Side-chain changes in a nanobody designed against serine acetyltransferase

The target was serine acetyltransferase from Actinomycetes, possibly a single domain of it: MFAGPPVFPHKPIGVFIAPGAVIGRGVTVYQQVTIGKNDIETSPRFGSPTIGDGVYIGAGAKIIGAVTVGAGARVGAGAVVVRDVPAGATVVAGPVRVLERRDEPAAGD

The starting binder was a nanobody: QVQLQESGGGLVEAGGSLRLSCLGSGLTSLIIRTGWFRQAPGKEREFVASIMSTNDRTNYADSVKGRFTISRDNAKNTVYLQMSSLKPEDTAVYYCAGFLEDDSAVWGQGTQVTVSS

Backbone model:
């Protein structure tokens, strides 16, 4: 259910929005966003998300289950949201890990 | 600590109605979702209906849509399952479950519903 049309800055390519999701006014949705249902019947968050007015959802973010993303919140690219987000808060994906090359020479190994 | 107790089960003829109650006690404010599940002899427990305590959103199994209604009364710490147009296939032990923010669950002891043809 949409309270008004979302803004799709890069067209809704790869966007999935599950049945039962509630989407507020002025929500921005980037490409490859999933707003998905938790269908685990014994989960406390079984069901579909509620997205508040003016929420910004960055590319590739996943918002899953009966969680509320409060009005004006910002969901960073690639973030996986499975808990409520307070209004106006910003959530981001975890930090990138840089793995050292295994073939880094140990001089005479 | 949270405890749940079901009541309202019994014997009813097909086409009849029953209302089940799930009375909560203790720290019931920790429950974010309350559900009804049922288990017939020799079968796995199955989901029936649930209601979110935060916004009253409901979900129903397909097999009960249009016949069962879940509701809650905050003043009484009680969640209800109104069952109508009952069928013999609805015969089962009905369990109330509360699901908490920390992903834990509490279950009642169950109440028997028997629908005769």

The site centred on a target loop running from E41 to T50, with G20 and A66 nearby. It offered charged groups at E41 and R45, nonpolar surfaces at P44 and F46, and exposed backbone for hydrogen bonding. The nanobody met it with all three binding loops (CDR1, CDR2 and CDR3) and with framework residues F37 and F47.

All structures and binding outcomes here were computational estimates, and none was measured. Residues are numbered sequentially along each chain, without an antibody numbering scheme. Every change was made in the binder, and each design was compared with the parent sequence, meaning the best design up to that point.

The first design carried R33N in CDR1. The arginine had hydrogen-bonded to the backbone of target E41 and S43 while lying against P44 and F46. The modelled interaction got weaker, and the change was dropped. No reliable pose emerged, but asparagine was probably too short to span the same stretch of loop.

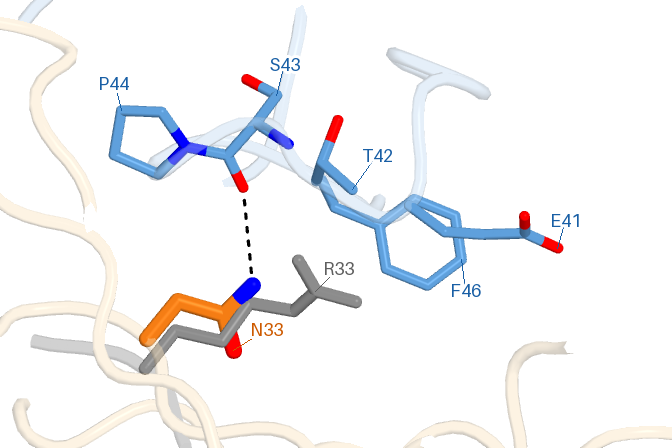
R33N is shown with the old side chain in gray, the new one in orange, and target E41, T42, S43, P44 and F46 in blue. Throughout, dashed lines are the polar contacts of just the one model drawn; a bond that most other predictions lack is treated as absent in the text.

R33I put a branched hydrocarbon in place of the same arginine and its backbone bonds. Predicted affinity fell sharply, and the new contacts could not be assigned. Isoleucine lacked both arginine's reach and any polar group, which may explain why it fared worse than asparagine.

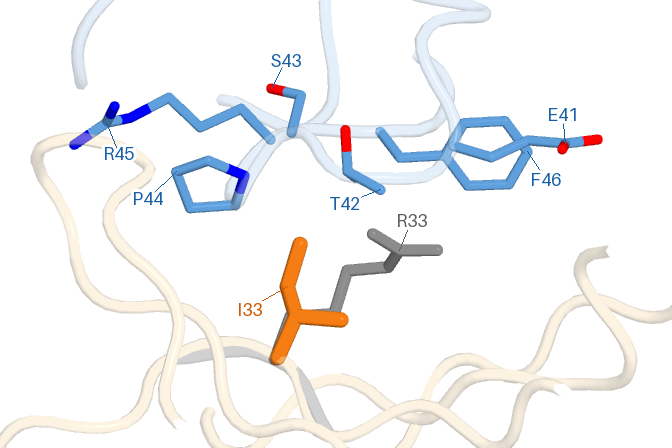
R33I is overlaid on the parent pose beside target residues E41 through F46.

Another design combined I32F, M52G and E101S, one change in each CDR. Binder I32 had rested on target P44 and R45, M52 had touched target A66, and E101 had held target R45 through a salt bridge and a backbone hydrogen bond. The calculation strongly disfavored the set and left its placement uncertain. Crowding, lost packing or lost charge pairing could each have contributed.

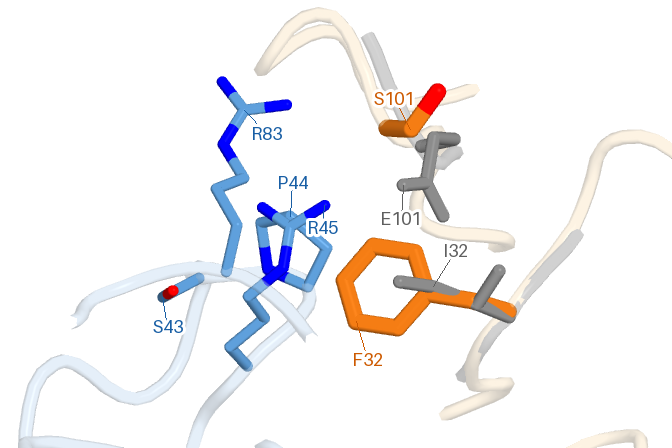
I32F and E101S are placed on the parent pose near target S43, P44, R45 and R83.

In CDR2, R57N replaced an arginine that hydrogen-bonded to target T50 and to the backbone of G20 and S48. This was predicted to impair binding. The resulting geometry was unclear, though a short amide seemed unlikely to bridge those separate parts of the target chain.

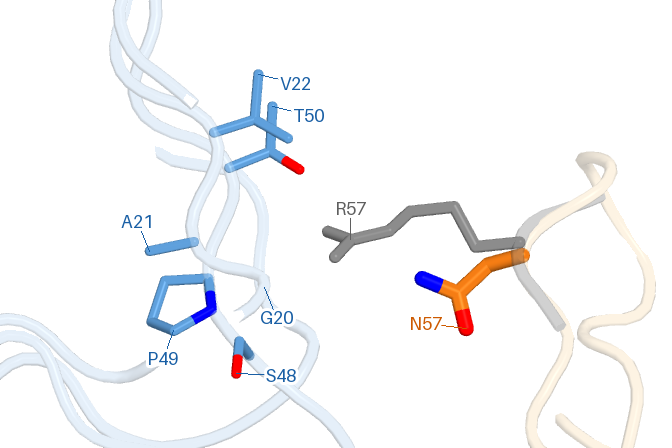
R57N appears with target G20, V22, S48, P49 and T50.

I32D introduced a negative charge where isoleucine had leaned on target P44 and R45. The modelled interaction became much weaker, with no dependable pose. Although an acid beside an arginine can form a salt bridge, this position apparently needed nonpolar contact with the proline ring.

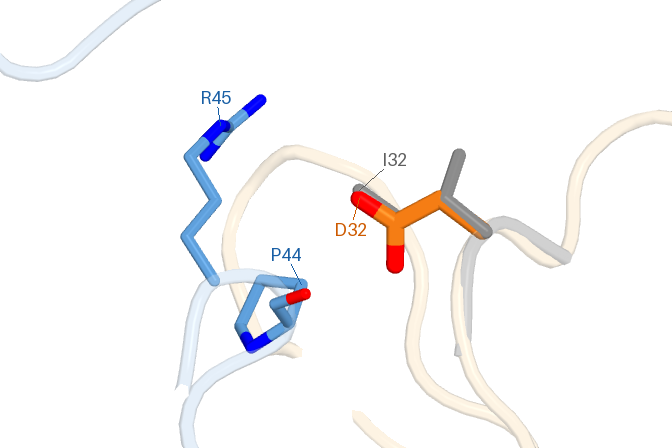
I32D is superimposed on the parent pose next to target P44 and R45.

I32L exchanged that isoleucine, with its two target contacts, for an isomer. Predicted affinity was essentially unchanged, so the parent sequence stayed. Leucine also lay against target P44 and R45, suggesting that aliphatic character mattered more than the position of the branch.

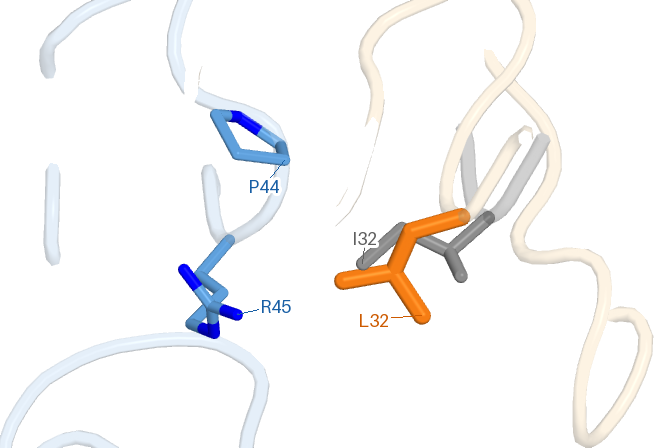
I32L is drawn with target P44 and R45.

I32T, R33S and R57Y together altered the residue beside target P44 and R45 and both arginines that bonded to target backbone. The design was predicted to impair binding severely and could not be placed reliably. The earlier single changes made the arginines plausible causes, although a more polar residue at position 32 may have added to the loss.

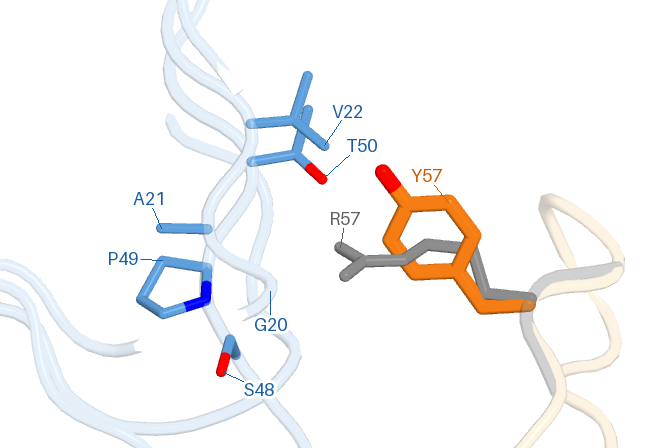
R57Y is laid onto the parent pose among target G20, V22, S48, P49 and T50.

I32V was then combined with L100F and D103E in CDR3. Binder I32 had contacted target P44 and R45, L100 had only grazed target P44, and D103 had formed a salt bridge with target R45. The modelled interaction got stronger, and this design became the parent sequence. V32 and E103 both sat against target P44, while F100 remained at its edge. The salt bridge from position 103 disappeared, as did the backbone hydrogen bond from binder E101 to target R45. A better fit around the proline may have compensated, but the contacts did not clearly explain the gain or single out one change.

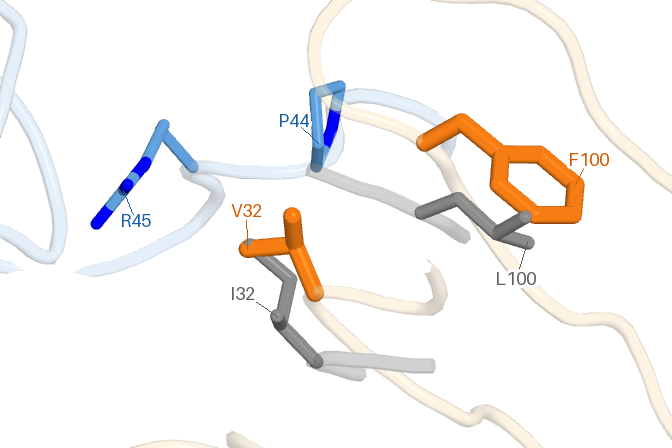
I32V and L100F are shown beside target P44 and R45.

The next design carried R33K, R57N and F100W. Binder R33 had bonded to the backbone of target E41 and S43, R57 now reached target P49 as well as its earlier partners, and F100 had skimmed target P44. Predicted affinity dropped steeply, and no trustworthy pose was found. R57N had already been unfavorable alone, so the design could not reveal whether lysine or tryptophan was tolerated.

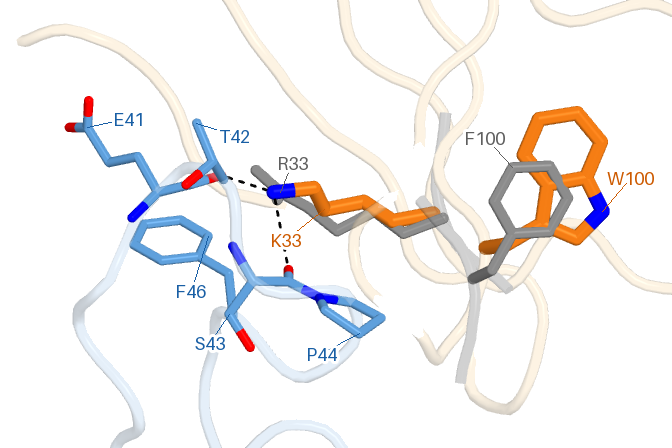
R33K and F100W appear with target E41, T42, S43, P44 and F46.

N59W enlarged a CDR2 residue whose packing partner had been target F46. The change was predicted to improve binding and was carried forward. Tryptophan kept that contact and extended to target G47 and A66. Its broad ring probably covered nonpolar surface that asparagine had left exposed.

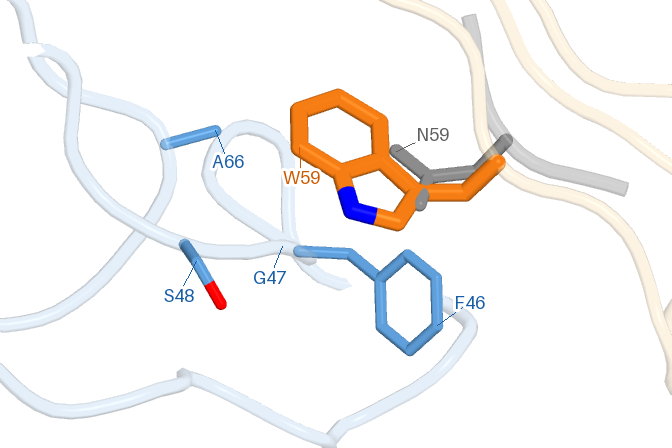
N59W is drawn with target F46, G47, S48 and A66.

D56G removed an acidic CDR2 side chain that had no consistent contact with the target. The calculation showed no real preference, and the change was not kept. Glycine made no lasting contact either, as expected for a position outside the interface.

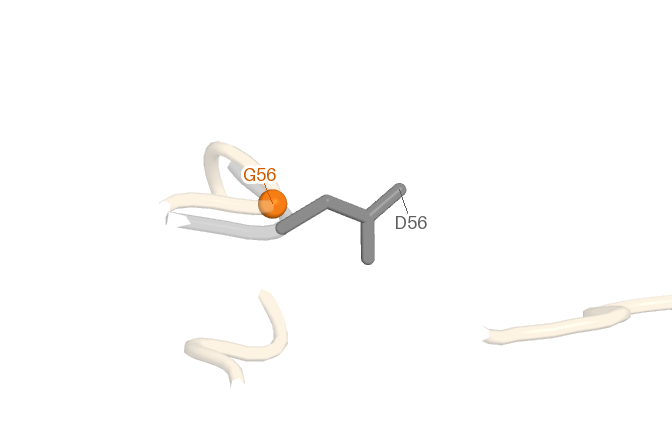
D56G is shown with no target residue close enough to draw.

E101Y replaced a CDR3 glutamate that, in this parent sequence, formed salt bridges with target R45 and R83 and also lay against R83. The modelled interaction weakened greatly. Tyrosine only brushed target R45 and D84, and although binder E103 gained a salt bridge to target R45, that did not make up the difference. The two target arginines likely called for a negative charge at position 101.

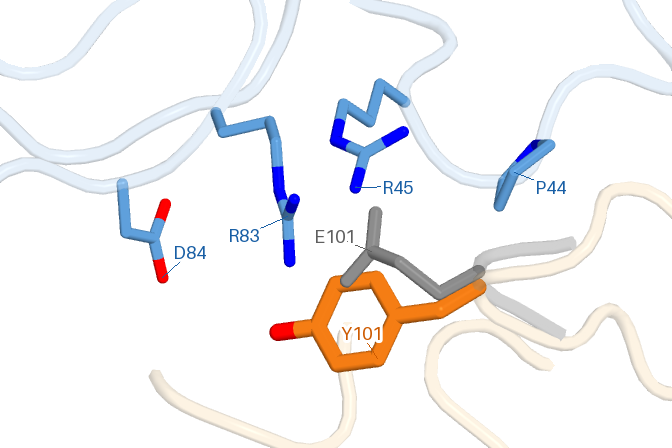
E101Y appears among target P44, R45, R83 and D84.

T54G removed a CDR2 side chain that had made marginal contact with target D84. Predicted affinity held about level, and the parent sequence was retained. Glycine had no regular target partner, so the threonine's light touch had probably contributed little.

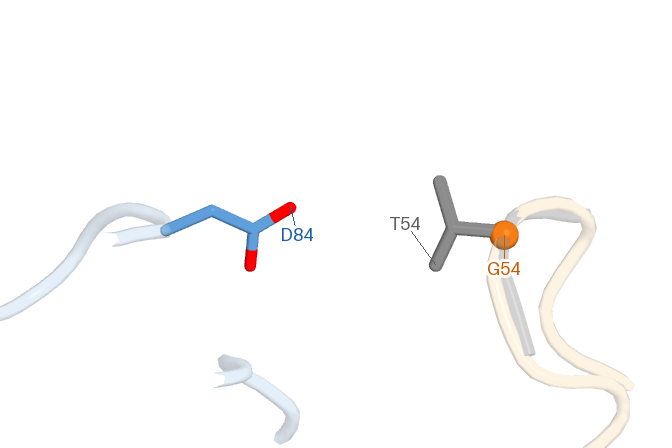
T54G is shown near target D84.

T54G was next joined by T28I in CDR1 and N55S in CDR2. Binder T54 had grazed target D84, T28 had no stable contact, and N55 had hydrogen-bonded to target T68. The combination was heavily disfavored by the calculation, and its pose was unresolved. Since T54G alone had been neutral, disruption of the bond to target T68 was a reasonable suspect, but T28I or a combined effect on loop shape could not be excluded.

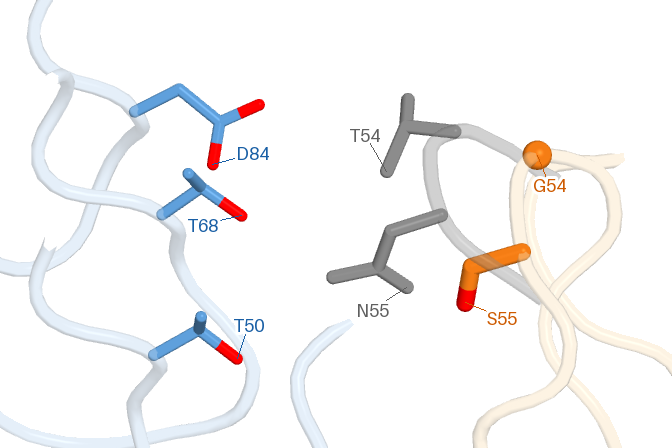
N55S and T54G are drawn with target T50, T68 and D84.

W59L, F99W and E101Y changed three contacting residues at once. W59 had covered target F46, G47 and A66, F99 in CDR3 had pressed against target T42 and P44, and E101 had paired with target R45 and R83. Predicted affinity fell a long way, leaving no clear binding arrangement. E101Y had caused a large loss by itself, so little could be inferred about the other two changes.

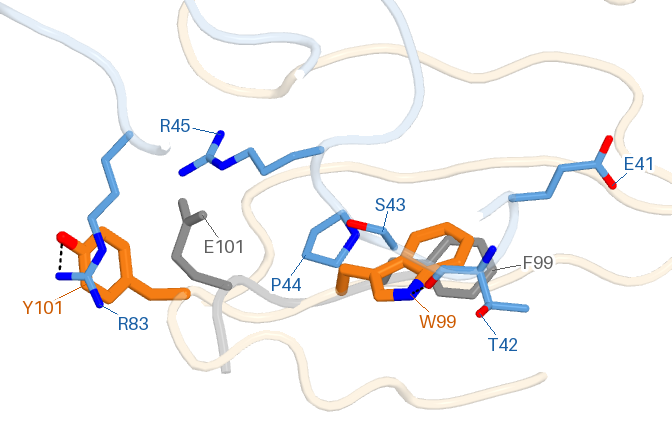
E101Y and F99W appear with target E41 through R45 and with R83.

R33P put proline in place of the arginine that bonded to the backbone of target E41 and S43. The modelled interaction was far weaker, and its contacts were uncertain. Like isoleucine, proline could not donate those hydrogen bonds, and its ring may also have distorted CDR1.

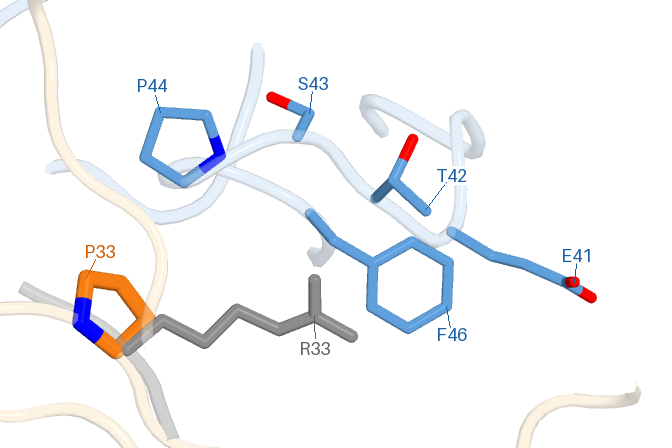
R33P is overlaid on the parent pose by target E41, T42, S43, P44 and F46.

S50G in CDR2 was tried with F99Y and F100L. Binder S50 and F100 had lightly touched target F46 and P44, respectively, whereas F99 had been seated against target T42 and P44. These changes were predicted to impair binding greatly and gave no reliable geometry. An added hydroxyl at position 99 might have disturbed the packing, but none of the three was tested alone.

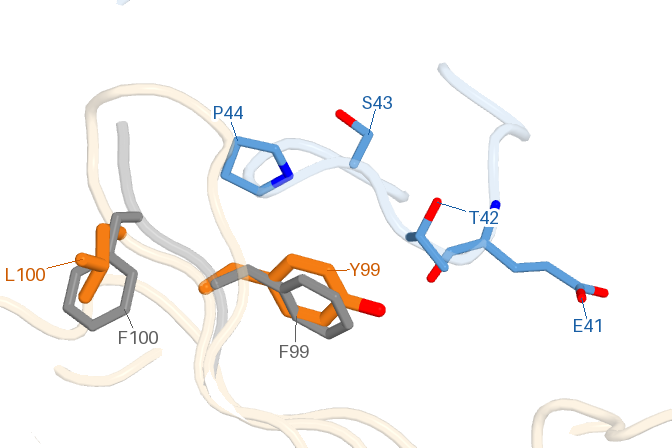
F99Y and F100L are placed on the parent pose with target E41 through P44.

N55S, R57L and W59S all lay in CDR2. N55 had bonded to target T68, R57 to target G20, S48, P49 and T50, and W59 had spread over target F46, G47 and A66. The calculation disfavored this design by a wide margin and did not settle on a pose. The loop had probably lost hydrogen bonds and aromatic packing together.

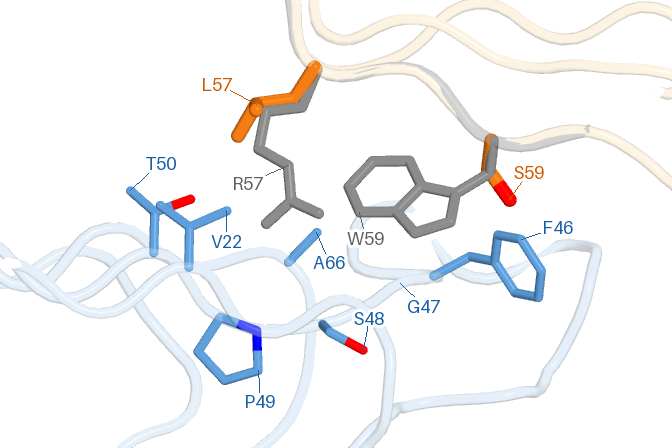
R57L and W59S are superimposed on the parent pose near target V22, F46 through T50, and A66.

T54G and D56G were combined with A105S in CDR3. Apart from the faint contact between binder T54 and target D84, none of the old residues had consistently touched the target. Predicted affinity rose, and all three changes were kept. None of the new residues made a steady contact, so direct interactions did not explain the gain. Each glycine had been neutral alone, and the pair, the serine or all three may have helped the loops settle against the target.

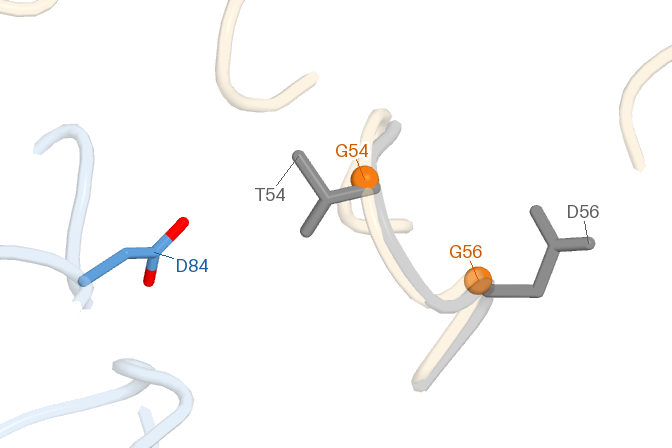
T54G and D56G are shown with target D84.

That design was the best overall, carrying I32V, T54G, D56G, N59W, L100F, D103E and A105S. The calculation favored it far above the starting nanobody, although confidence in its modelled interface was only moderate.

Its sequence was: QVQLQESGGGLVEAGGSLRLSCLGSGLTSLIVRTGWFRQAPGKEREFVASIMSGNGRTWYADSVKGRFTISRDNAKNTVYLQMSSLKPEDTAVYYCAGFFEDESSVWGQGTQVTVSS

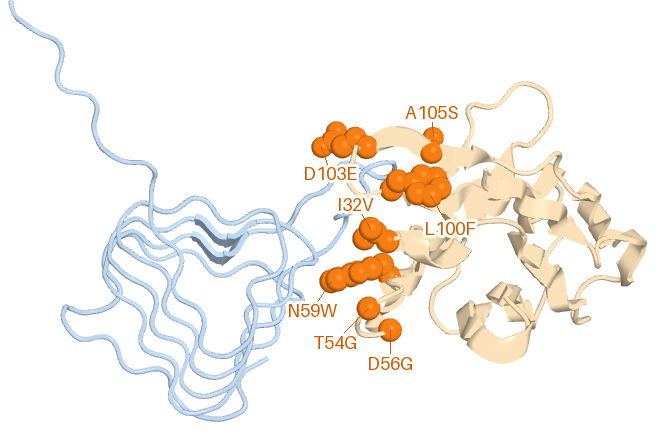
The whole complex is shown with the target in pale blue, the binder in pale orange, and side chains that differ from the start as orange spheres.

For this target, the predictions favored arginines at binder positions 33 and 57, where long side chains could donate hydrogen bonds to exposed loop backbone. They also favored glutamate at 101, facing target R45 and R83, and tryptophan at 59, which in the best design lay against target G20, F46, G47 and S48. Position 32 suited an aliphatic residue beside target P44. Binder F37, F47 and F99 supplied aromatic packing along the central loop, M52 met target A66, and N55 bonded to target T68, though none of these five was tested alone.

The changes to avoid, according to the calculation, were shortening either arginine, placing an acid at 32 and trading the charge at 101 for an aromatic ring. Positions 54 and 56 tolerated glycine, leaving room to vary CDR2 while the contacting side chains stayed in place.